Q: The target is mitochondrial peptide deformylase from jawed vertebrates: MARLWGALSLWPLWAAVPWGGAAAVGVRACSSTAAPDGVEGPALRRSYWRHLRRLVLGPPEPPFSHVCQVGDPVLRGVAAPVERAQLGGPELQRLTQRLVQVMRRRRCVGLSAPQLGVPRQVLALELPEALCRECPPRQRALRQMEPFPLRVFVNPSLRVLDSRLVTFPEGCESVAGFLACVPRFQAVQISGLDPNGEQVVWQASGWAARIIQHEMDHLQGCLFIDKMDSRTFTNVYWMKVND

The starting minibinder is: MLLGGGGYSPAKQEALDLAIEIHNQAKERGADEIADDMIRIWTAVARSNMPDADARELARELRRLLREVKRIR

Folding the sequences together gives this model.
């Protein structure tokens, strides 16, 4: 009966090595508001220009062109359904277009409307072949990762098809700079409406099922940090901070 | 959801992938102690500045363990 620690006889050597080597995931600095006298934060100087812009143009309105960060209350609320009158309408079209634009710009494979400041049940999912191929073939096979075209769901519901839990590291643009291992169901069905109000159903497994569950959680005010193995929570550029 | 992928060296990424694969295989087989140890190993590797030579050696040992875990019913 070989213990895992026997196979890792180099463990003390690894513990003595300086910490580093976390992969860099693009981390976007959060915007902040000005805090006068006695308070300094990394974004306080930039908030002078944001303050002036708000005075002239008014505050930015959702859907934002940026991704809301953990701590923003919109990420913790339960998203409301899109009303039938809005299906096929200009407000939903604008939201969908912005969602896709931001998802592609941030190189995300899923994004939800609450992440753009809109507390509605809309999500977008996309794994383009070019982006998929950035992951080497063995890694794609391990993750059961296959490309799929843009899919948008309005008022979606989720059904578990295969309840086996599979664990992989996940990241979220709303928890910028961090990743952690998260167990997800192996296969799920997502059903709902497209932006025009037509019924759509997708049965997915592997990586697509993981993306679906991640985005569905956003609609329930859940973040991956609620389901992660907390021991695995890692800032992906922690070495650079110590440089 | 981000695409993932961490910019780790190929050797380090292989060790990370093997640890997570063993974890998933062990969980499926009810080998919870092995599965938990693999999360600890994944975390230690992810948080280390491990040289590629050490990562390749670890990957060799993890491949052996993976074969043993796959034989568990």
């Amino acid at each position: 009966m070989a213990r895992l620690w026997g196979a890792l006889s180099l463990w003390p050597l690894w513990a003595a090595v300086p910490w580093g080597g976390a992969a860099a995931v693009g981390v976007r600095a959060c915007s902040s508001t000005a805090a006068p006298d006695g308070v300094e934060g990394p974004a306080l100087r930039r908030s002078y220009w944001r303050h002036l812009r708000r005075l002239v143009l008014g505050p930015p309105e959702p859907p934002f062109s940026h991704v809301c960060q953990v701590g923003d209350p919109v990420l913790r609320g339960v998203a409301a359904p899109v009303e039938r009158a809005q299906l096929g309408g200009p407000e939903l079209q604008r939201l969908t277009q912005r969602l896709v634009q931001v998802m592609r710009r941030r190189r995300c494979v899923g994004l939800s409307a609450p992440q753009l400041g809109v507390p509605r049940q809309v999500l977008a999912l996309e794994l383009p072949e070019a982006l998929c191929r950035e992951c080497p073939p063995r890694q794609r096979a391990l993750r059961q990762m296959e490309p799929f075209p843009l899919r948008v769901f309005v008022n979606p519901s989720l059904r578990v098809l295969d309840s086996r839990l599979v664990t992989f590291p996940e990241g979220c643009e709303s928890v910028a700079g961090f990743l952690a291992c998260v167990p997800r169901f192996q296969a799920v069905q997502i059903s709902g409406l497209d932006p025009n109000g037509e019924q759509v159903v997708w049965q997915a497994s592997g990586w697509a099922a993981r993306i679906i569950q991640h985005e569905m959680d956003h609609l329930q005010g859940c973040l991956f940090i609620d389901k992660m193995d907390s021991r695995t929570f890692t800032n992906v550029y922690w070495m650079k901070v110590n440089d | 959801m981000l695409l993932g992928g961490g910019g780790y060296s190929p050797a380090k990424q292989e060790a990370l992938d093997l640890a997570i694969e063993i974890h998933n295989q062990a969980k499926e087989r009810g080998a919870d102690e092995i599965a938990d140890d693999m999360i600890r190993i994944w975390t230690a590797v992810a948080r280390s500045n491990m040289p590629d030579a050490d990562a390749r050696e670890l990957a060799r040992e993890l491949r052996r363990l993976l074969r043993e875990v796959k034989r568990i019913r």

A: All structures and changes in binding described here are predicted, not measured.

Q: Binder Met1 nestles among target Val109, Trp207, Ile211 and His214, its backbone hydrogen-bonding to Val109, Gly110 and Glu215. Is Met1Glu predicted to improve, impair or maintain binding?

A: It likely impairs it greatly. The binder shifts, and Glu1 takes over Leu2's contacts with target Gly171 and Cys172. A carboxylate probably suits neither the greasy pocket nor nearby Glu215. The starting design remains the template for the next step.

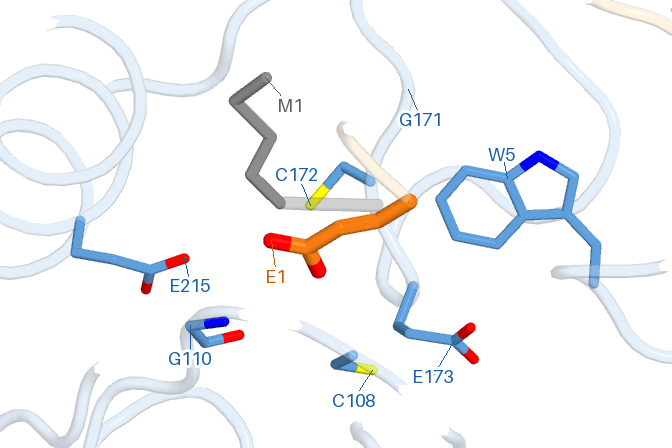
Met1Glu near target Gly171, Cys172 and Glu215, with the old side chain gray, the new orange and target residues blue. Dashes in these pictures mark polar contacts in a single prediction; some don't hold up in repeat predictions, and the text doesn't count them.

Q: Besides Met1, the binder has Gly5, without a steady partner, and Glu21, against target Leu142. Is Met1His+Gly5Glu+Glu21Val worth synthesizing, judging by its predicted binding?

A: No, it is predicted to bind far worse. The pose shifts and His1 only grazes target Gly171 and Cys172. Glu5 finds no partner, while Val21 keeps Leu142. The vacated pocket is the likeliest cause, though it isn't isolated.

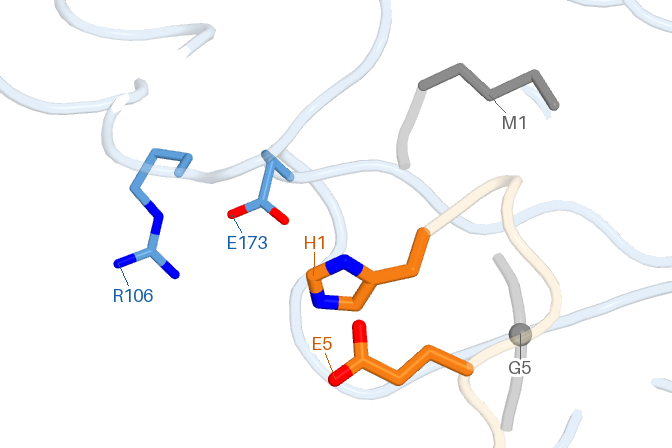
Met1His and Gly5Glu with target Arg106 and Glu173.

Q: Leu58, in the binder's third helix, has no steady target contact. How does Leu58Val affect computed affinity?

A: No discernible effect is predicted. Valine only brushes target Leu8, so shortening this side chain seems to cost little.

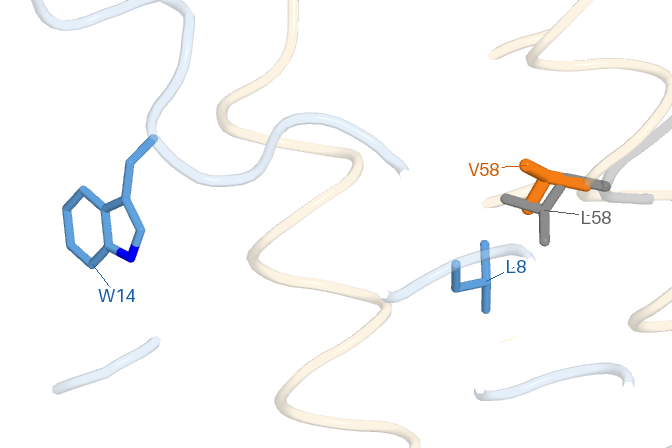
Leu58Val with target Leu8 and Trp14.

Q: Binder loop residue Asn49 rests on target Met239. What is your estimate for Asn49Met?

A: It is expected to impair binding severely. The variant has no reliable pose, so its contacts cannot explain why.

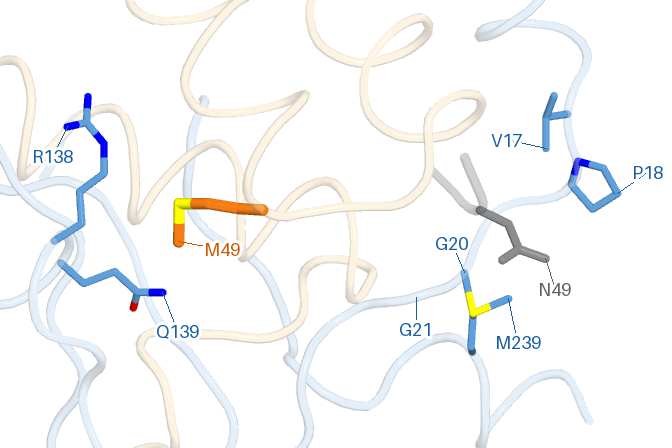
Asn49Met overlaid on the earlier pose, with target Val17, Pro18 and Met239.

Q: Next door, Met50 lies against target Trp14. Is Met50Lys worth making?

A: Yes, it is predicted to bind better and becomes the template. The pose shifts, Lys50 just reaches target Leu13, and binder Ile41 leaves target Leu8. These contacts don't explain the gain.

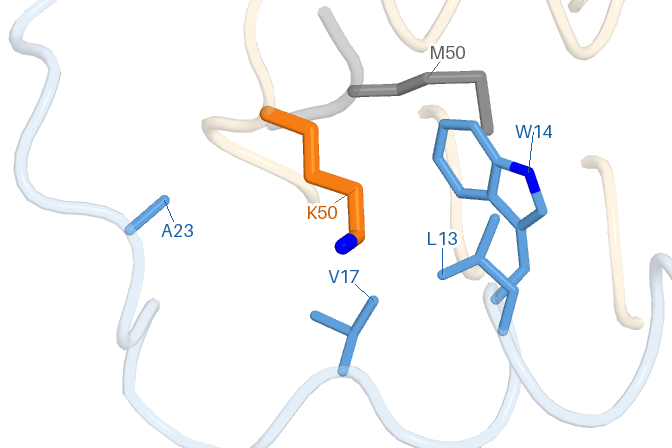
Met50Lys with target Leu13, Trp14 and Val17.

Q: Binder Leu2 lies along target Gly171, Cys172 and Glu173, bonding backbone to backbone with Gly171, while Gly5 skims Leu179. Evaluate Leu2Arg+Gly5Asp.

A: Predicted affinity increases, and both are carried forward. Arg2 keeps those contacts and adds a salt bridge to Glu173, despite target Arg106 nearby. Asp5 grazes Gln139 and Leu179, and binder Asp17 gains a hydrogen bond to Gln139. The charge pair plausibly helps, but the substitutions share the credit.

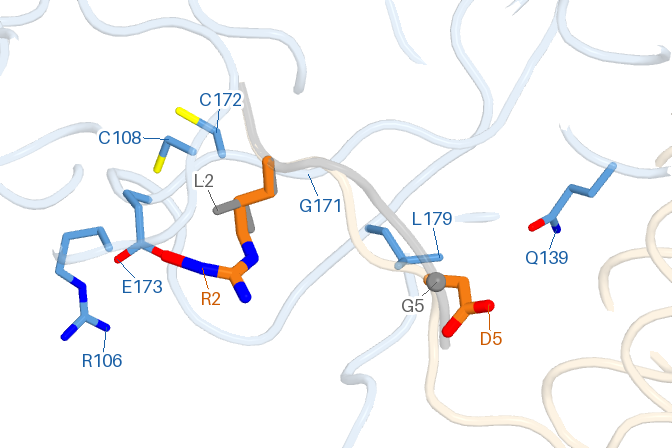
Leu2Arg and Gly5Asp with target Arg106, Gln139, Glu173 and Leu179.

Q: Arg47, in the second helix, hydrogen-bonds to the backbone of target Arg231 and Phe233, and Asn49 meets Met239. Does Arg47Leu+Asn49Thr help, hurt or do neither?

A: It likely hurts a great deal. Leu47 scarcely reaches target Val17 and Trp238, and Thr49 settles against Trp238. Leucine's side chain cannot hydrogen-bond, but losing Asn49 could also be responsible.

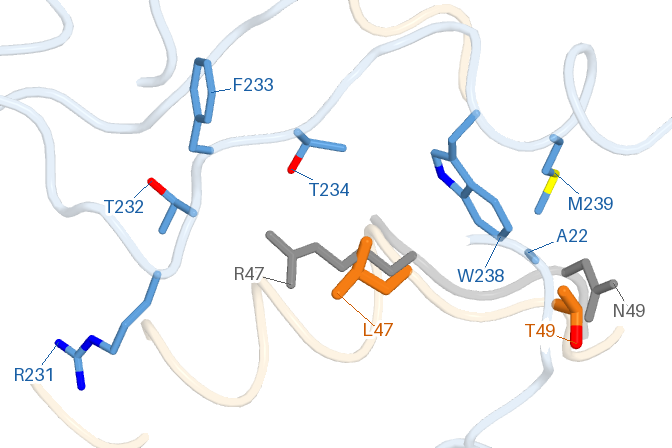
Arg47Leu and Asn49Thr with target Arg231, Phe233, Trp238 and Met239.

Q: Binder Glu21 leans on target Leu142, and Ala44 grazes Trp14. Is Glu21Leu+Ala44Gly worth synthesizing?

A: Probably not; predicted binding looks unchanged, so the template stays. Both contacts persist, though binder Asp17 loses its bond to Gln139. Position 21 apparently needs no charge to cover Leu142.

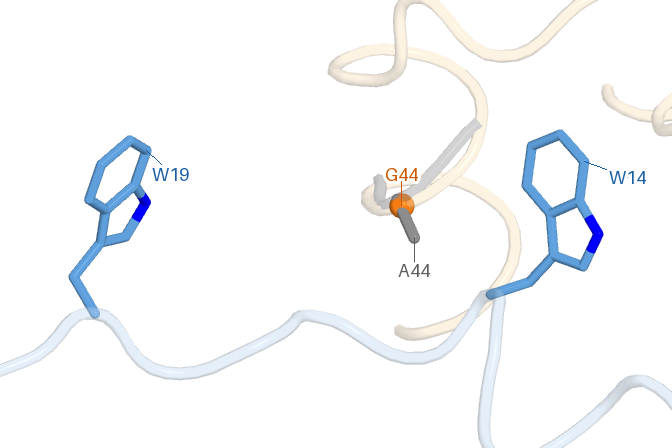
Ala44Gly with target Trp14 and Trp19.

Q: Glu57, in the third helix, touches target Leu10. What does Glu57Ala do to modelled affinity?

A: Nothing discernible is expected. Alanine loses the contact, which suggests it contributes little.

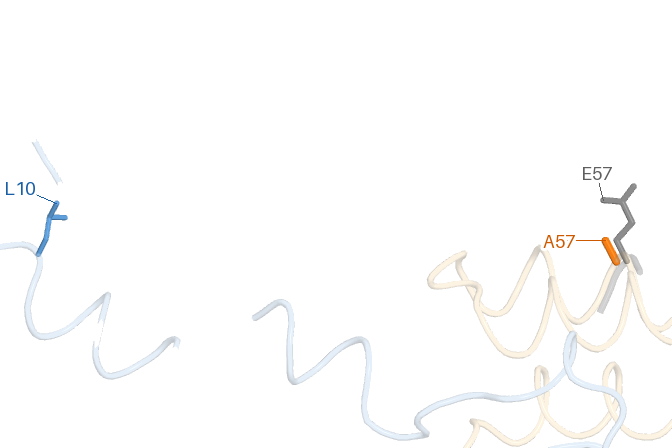
Glu57Ala with target Leu10.

Q: In the first helix, Glu14 has no steady partner and Ile20 sits on target Thr167 and Phe168; in the third, Leu65 meets target Leu8. Estimate the effect of Glu14Asp+Ile20Met+Leu65Lys.

A: It is predicted to improve binding, giving a new template. Asp14 forms a salt bridge with target Arg138, Met20 extends its packing to Cys181, and Lys65 brushes Trp5, Gly6 and Leu10. Binder Lys50 gains a hydrogen bond to Leu13's backbone, while His23 loses one to Thr167. The charge pair and methionine's longer reach may both contribute.

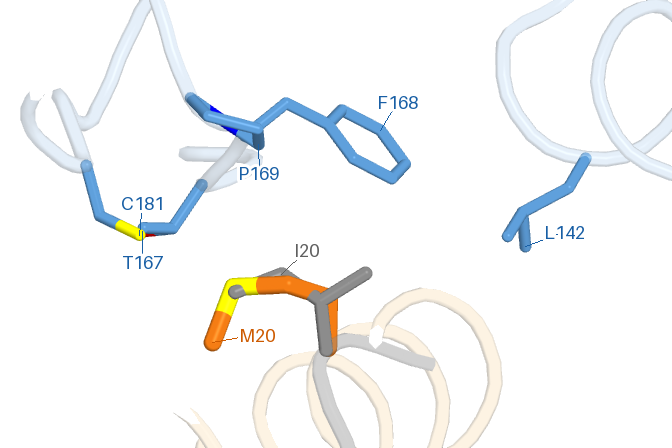
Ile20Met with target Thr167, Phe168 and Cys181.

Q: Binder Arg63 sits near the like-charged target Arg138, and Glu68 touches Trp5. Is Arg63Lys+Glu68Asp worth making?

A: Probably not; binding is predicted to stay about the same. Neither shorter side chain holds a target contact. Both positions may be peripheral, or relieved repulsion may offset lost packing.

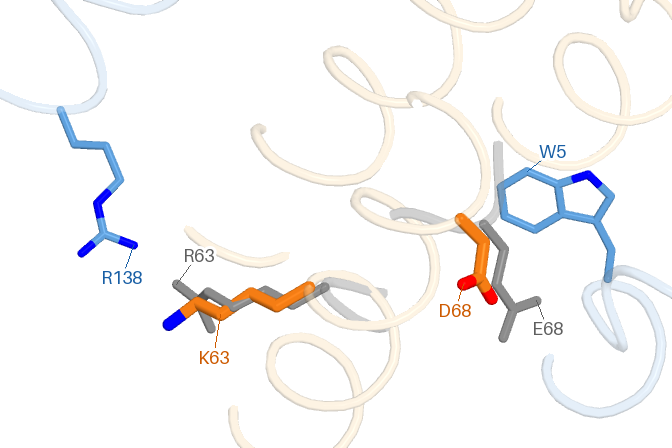
Arg63Lys and Glu68Asp with target Trp5 and Arg138.

Q: In this template, Asp5 forms a salt bridge with target Arg143, Met20 covers Thr167, Phe168 and Cys181, and Arg63 neighbors Arg138. Evaluate Asp5Asn+Met20Leu+Arg63Trp.

A: Predicted affinity decreases. Asn5 offers Arg143 only a hydrogen bond, Leu20 trades Thr167 for Pro169, and Trp63 finds no partner. Binder Asp17 also lets go of Gln139 and Leu142. The lost charge pair is one possible cause among several.

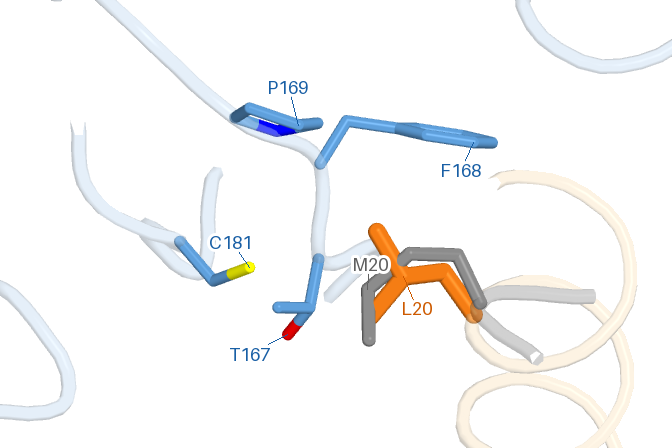
Met20Leu with target Thr167, Phe168, Pro169 and Cys181.

Q: Binder Arg2 and Asp5 pair with target Glu173 and Arg143, while Leu3 packs against Val109, Leu131 and Cys135. Is Arg2Leu+Leu3Pro+Asp5Gly expected to improve, impair or maintain binding?

A: It likely impairs it. Both salt bridges vanish, and Pro3 only skims target Arg107 and Val109. Undoing an earlier gain and uncovering a hydrophobic patch could each cost something.

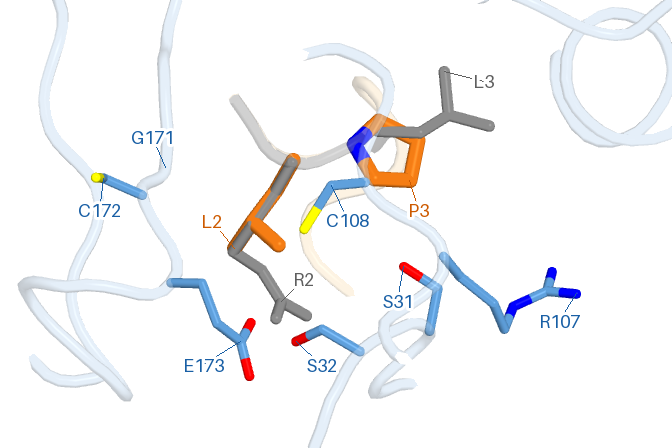
Arg2Leu and Leu3Pro with target Arg107, Gly171 and Glu173.

Q: Binder Asp5 pairs with target Arg143, Lys12 brushes Met239, and Glu21 rests on Leu142. Is Asp5Glu+Lys12Met+Glu21Tyr worth synthesizing?

A: No, it is predicted to bind worse. Glu5 keeps the salt bridge and adds target Pro169 and Leu179, Met12 has no steady partner, and Tyr21 stays on Leu142. Binder Asp17 again loses Gln139 and Leu142, which may matter, but no single substitution can be blamed.

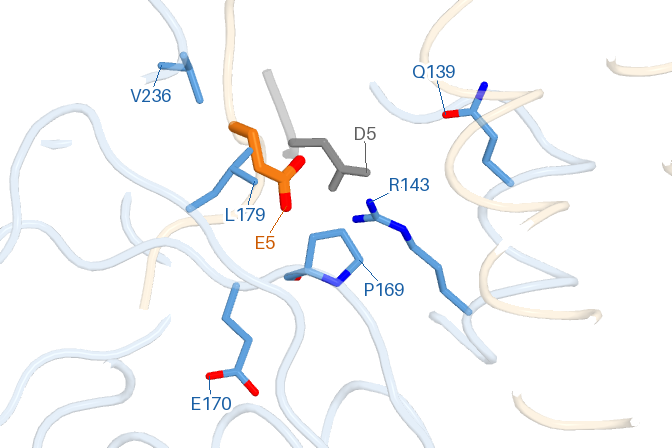
Asp5Glu with target Arg143, Pro169 and Leu179.

Q: Binder Arg47 hydrogen-bonds to target Thr234 and the backbone of Arg231 and Phe233, while Lys65 grazes Trp5, Gly6 and Leu10. How does Arg47Trp+Lys65Arg affect computed affinity?

A: The predictions show no discernible effect, and the template stands. Trp47 keeps a bond to Thr234 and packs against target Trp19 and Val27, Arg65 lies on Trp5 and Leu8, and binder Thr43 now bonds to Arg231's backbone. These contacts may compensate for those lost.

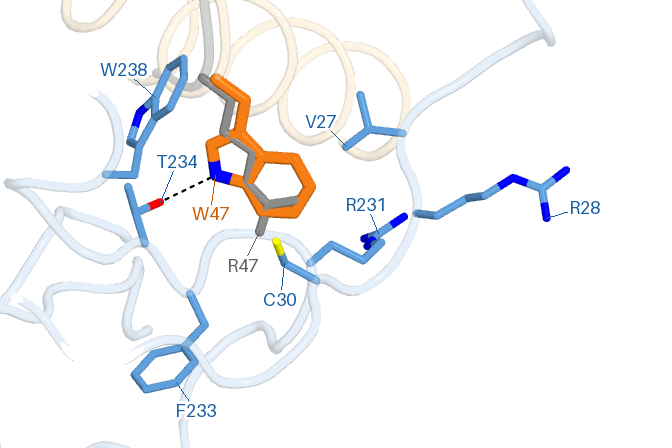
Arg47Trp with target Val27, Arg231, Phe233 and Thr234.

Q: Binder Glu68 touches target Trp5. What is your estimate for Glu68Lys?

A: It is expected to maintain binding. Lysine loses that contact, while binder Glu21 gains a salt bridge to target Arg138. With aspartate also tolerated earlier, position 68 appears undemanding.

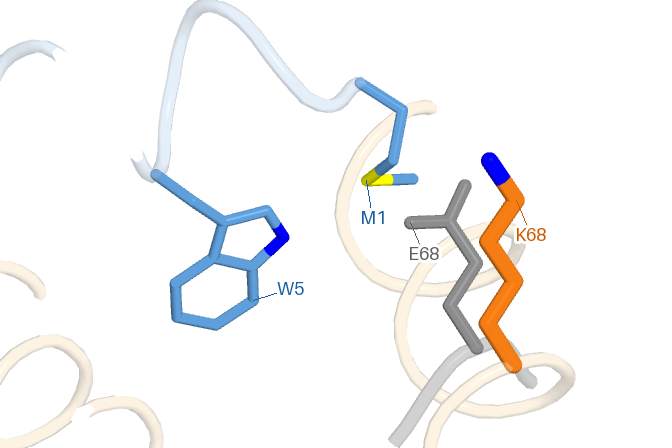
Glu68Lys with target Met1 and Trp5.

Q: Leu62, in the third helix, packs against target Leu10. Is Leu62Glu worth making?

A: No, its predicted binding is far weaker. Glu62 has no steady partner, and binder Ile34 and Val45 lose target Trp5 and Trp14. A charge here may disrupt the hydrophobic face holding that target helix, or the binder's own core.

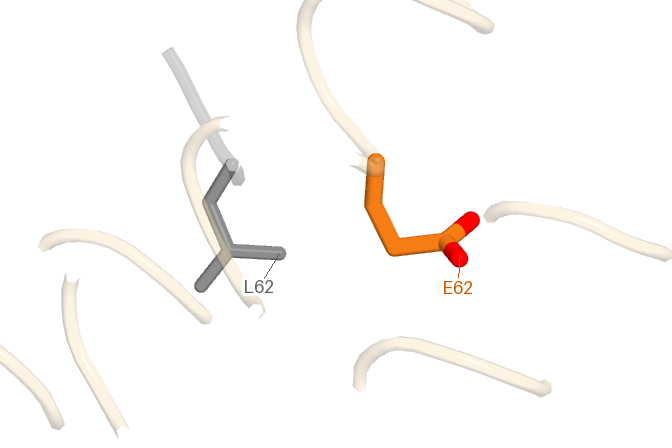
Leu62Glu, with the old binder overlaid on the new pose and no target residue close enough to draw.

Q: Binder Leu3 contacts target Val109, Leu131 and Cys135, and Ala55 grazes Trp14. Evaluate Leu3Val+Ala55Val.

A: Predicted affinity decreases. Val55 packs against Trp14, but Val3 retains only Val109, and binder Asp5 loses its salt bridge to Arg143. Valine may be too short to span Leu3's patch, though its effect isn't isolated.

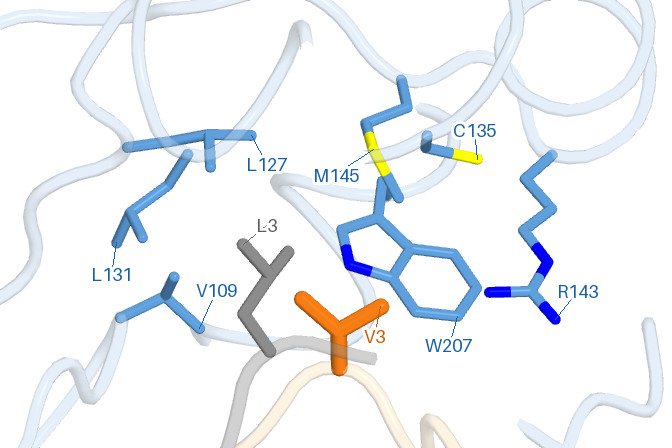
Leu3Val with target Val109, Leu131, Cys135 and Arg143.

Q: Which design is best overall?

A: The template carrying Leu2Arg+Gly5Asp+Glu14Asp+Ile20Met+Met50Lys+Leu65Lys, whose interface is modelled with confidence and which is predicted to bind far better than the start: MRLGDGGYSPAKQDALDLAMEIHNQAKERGADEIADDMIRIWTAVARSNKPDADARELARELRRKLREVKRIR

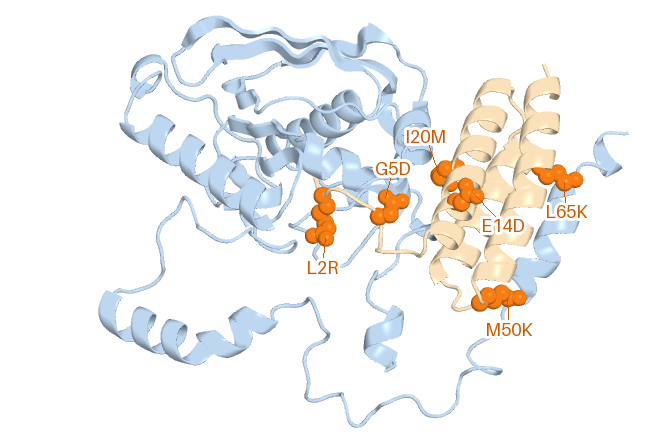
The final complex, with the target pale blue, the binder pale orange and side chains that differ from the start as orange spheres.

Q: What does this target want from a binder?

A: The predictions favor an N-terminal methionine in the pocket by target Trp207, Ile211 and His214, then Arg2 facing Glu173 and leucine at position 3 spanning Val109, Leu131 and Cys135. They favor aspartates at binder positions 5, 14 and 17 opposite target Arg138 and Arg143, and methionine at 20 reaching Phe168 and Cys181, although several of these preferences rest on combined substitutions.

Further along, they favor keeping Asn49, lysine at 50, a large hydrogen-bond donor at 47 near target Thr234, and hydrophobic Leu62 against target Leu10. Binder Trp42 packs against target Pro169, Leu179 and Cys181, but is never varied. Positions 57 and 68 look permissive. The predictions argue against polar residues at position 1, shorter ones at 3, replacing Asn49, and an acidic side chain at 62.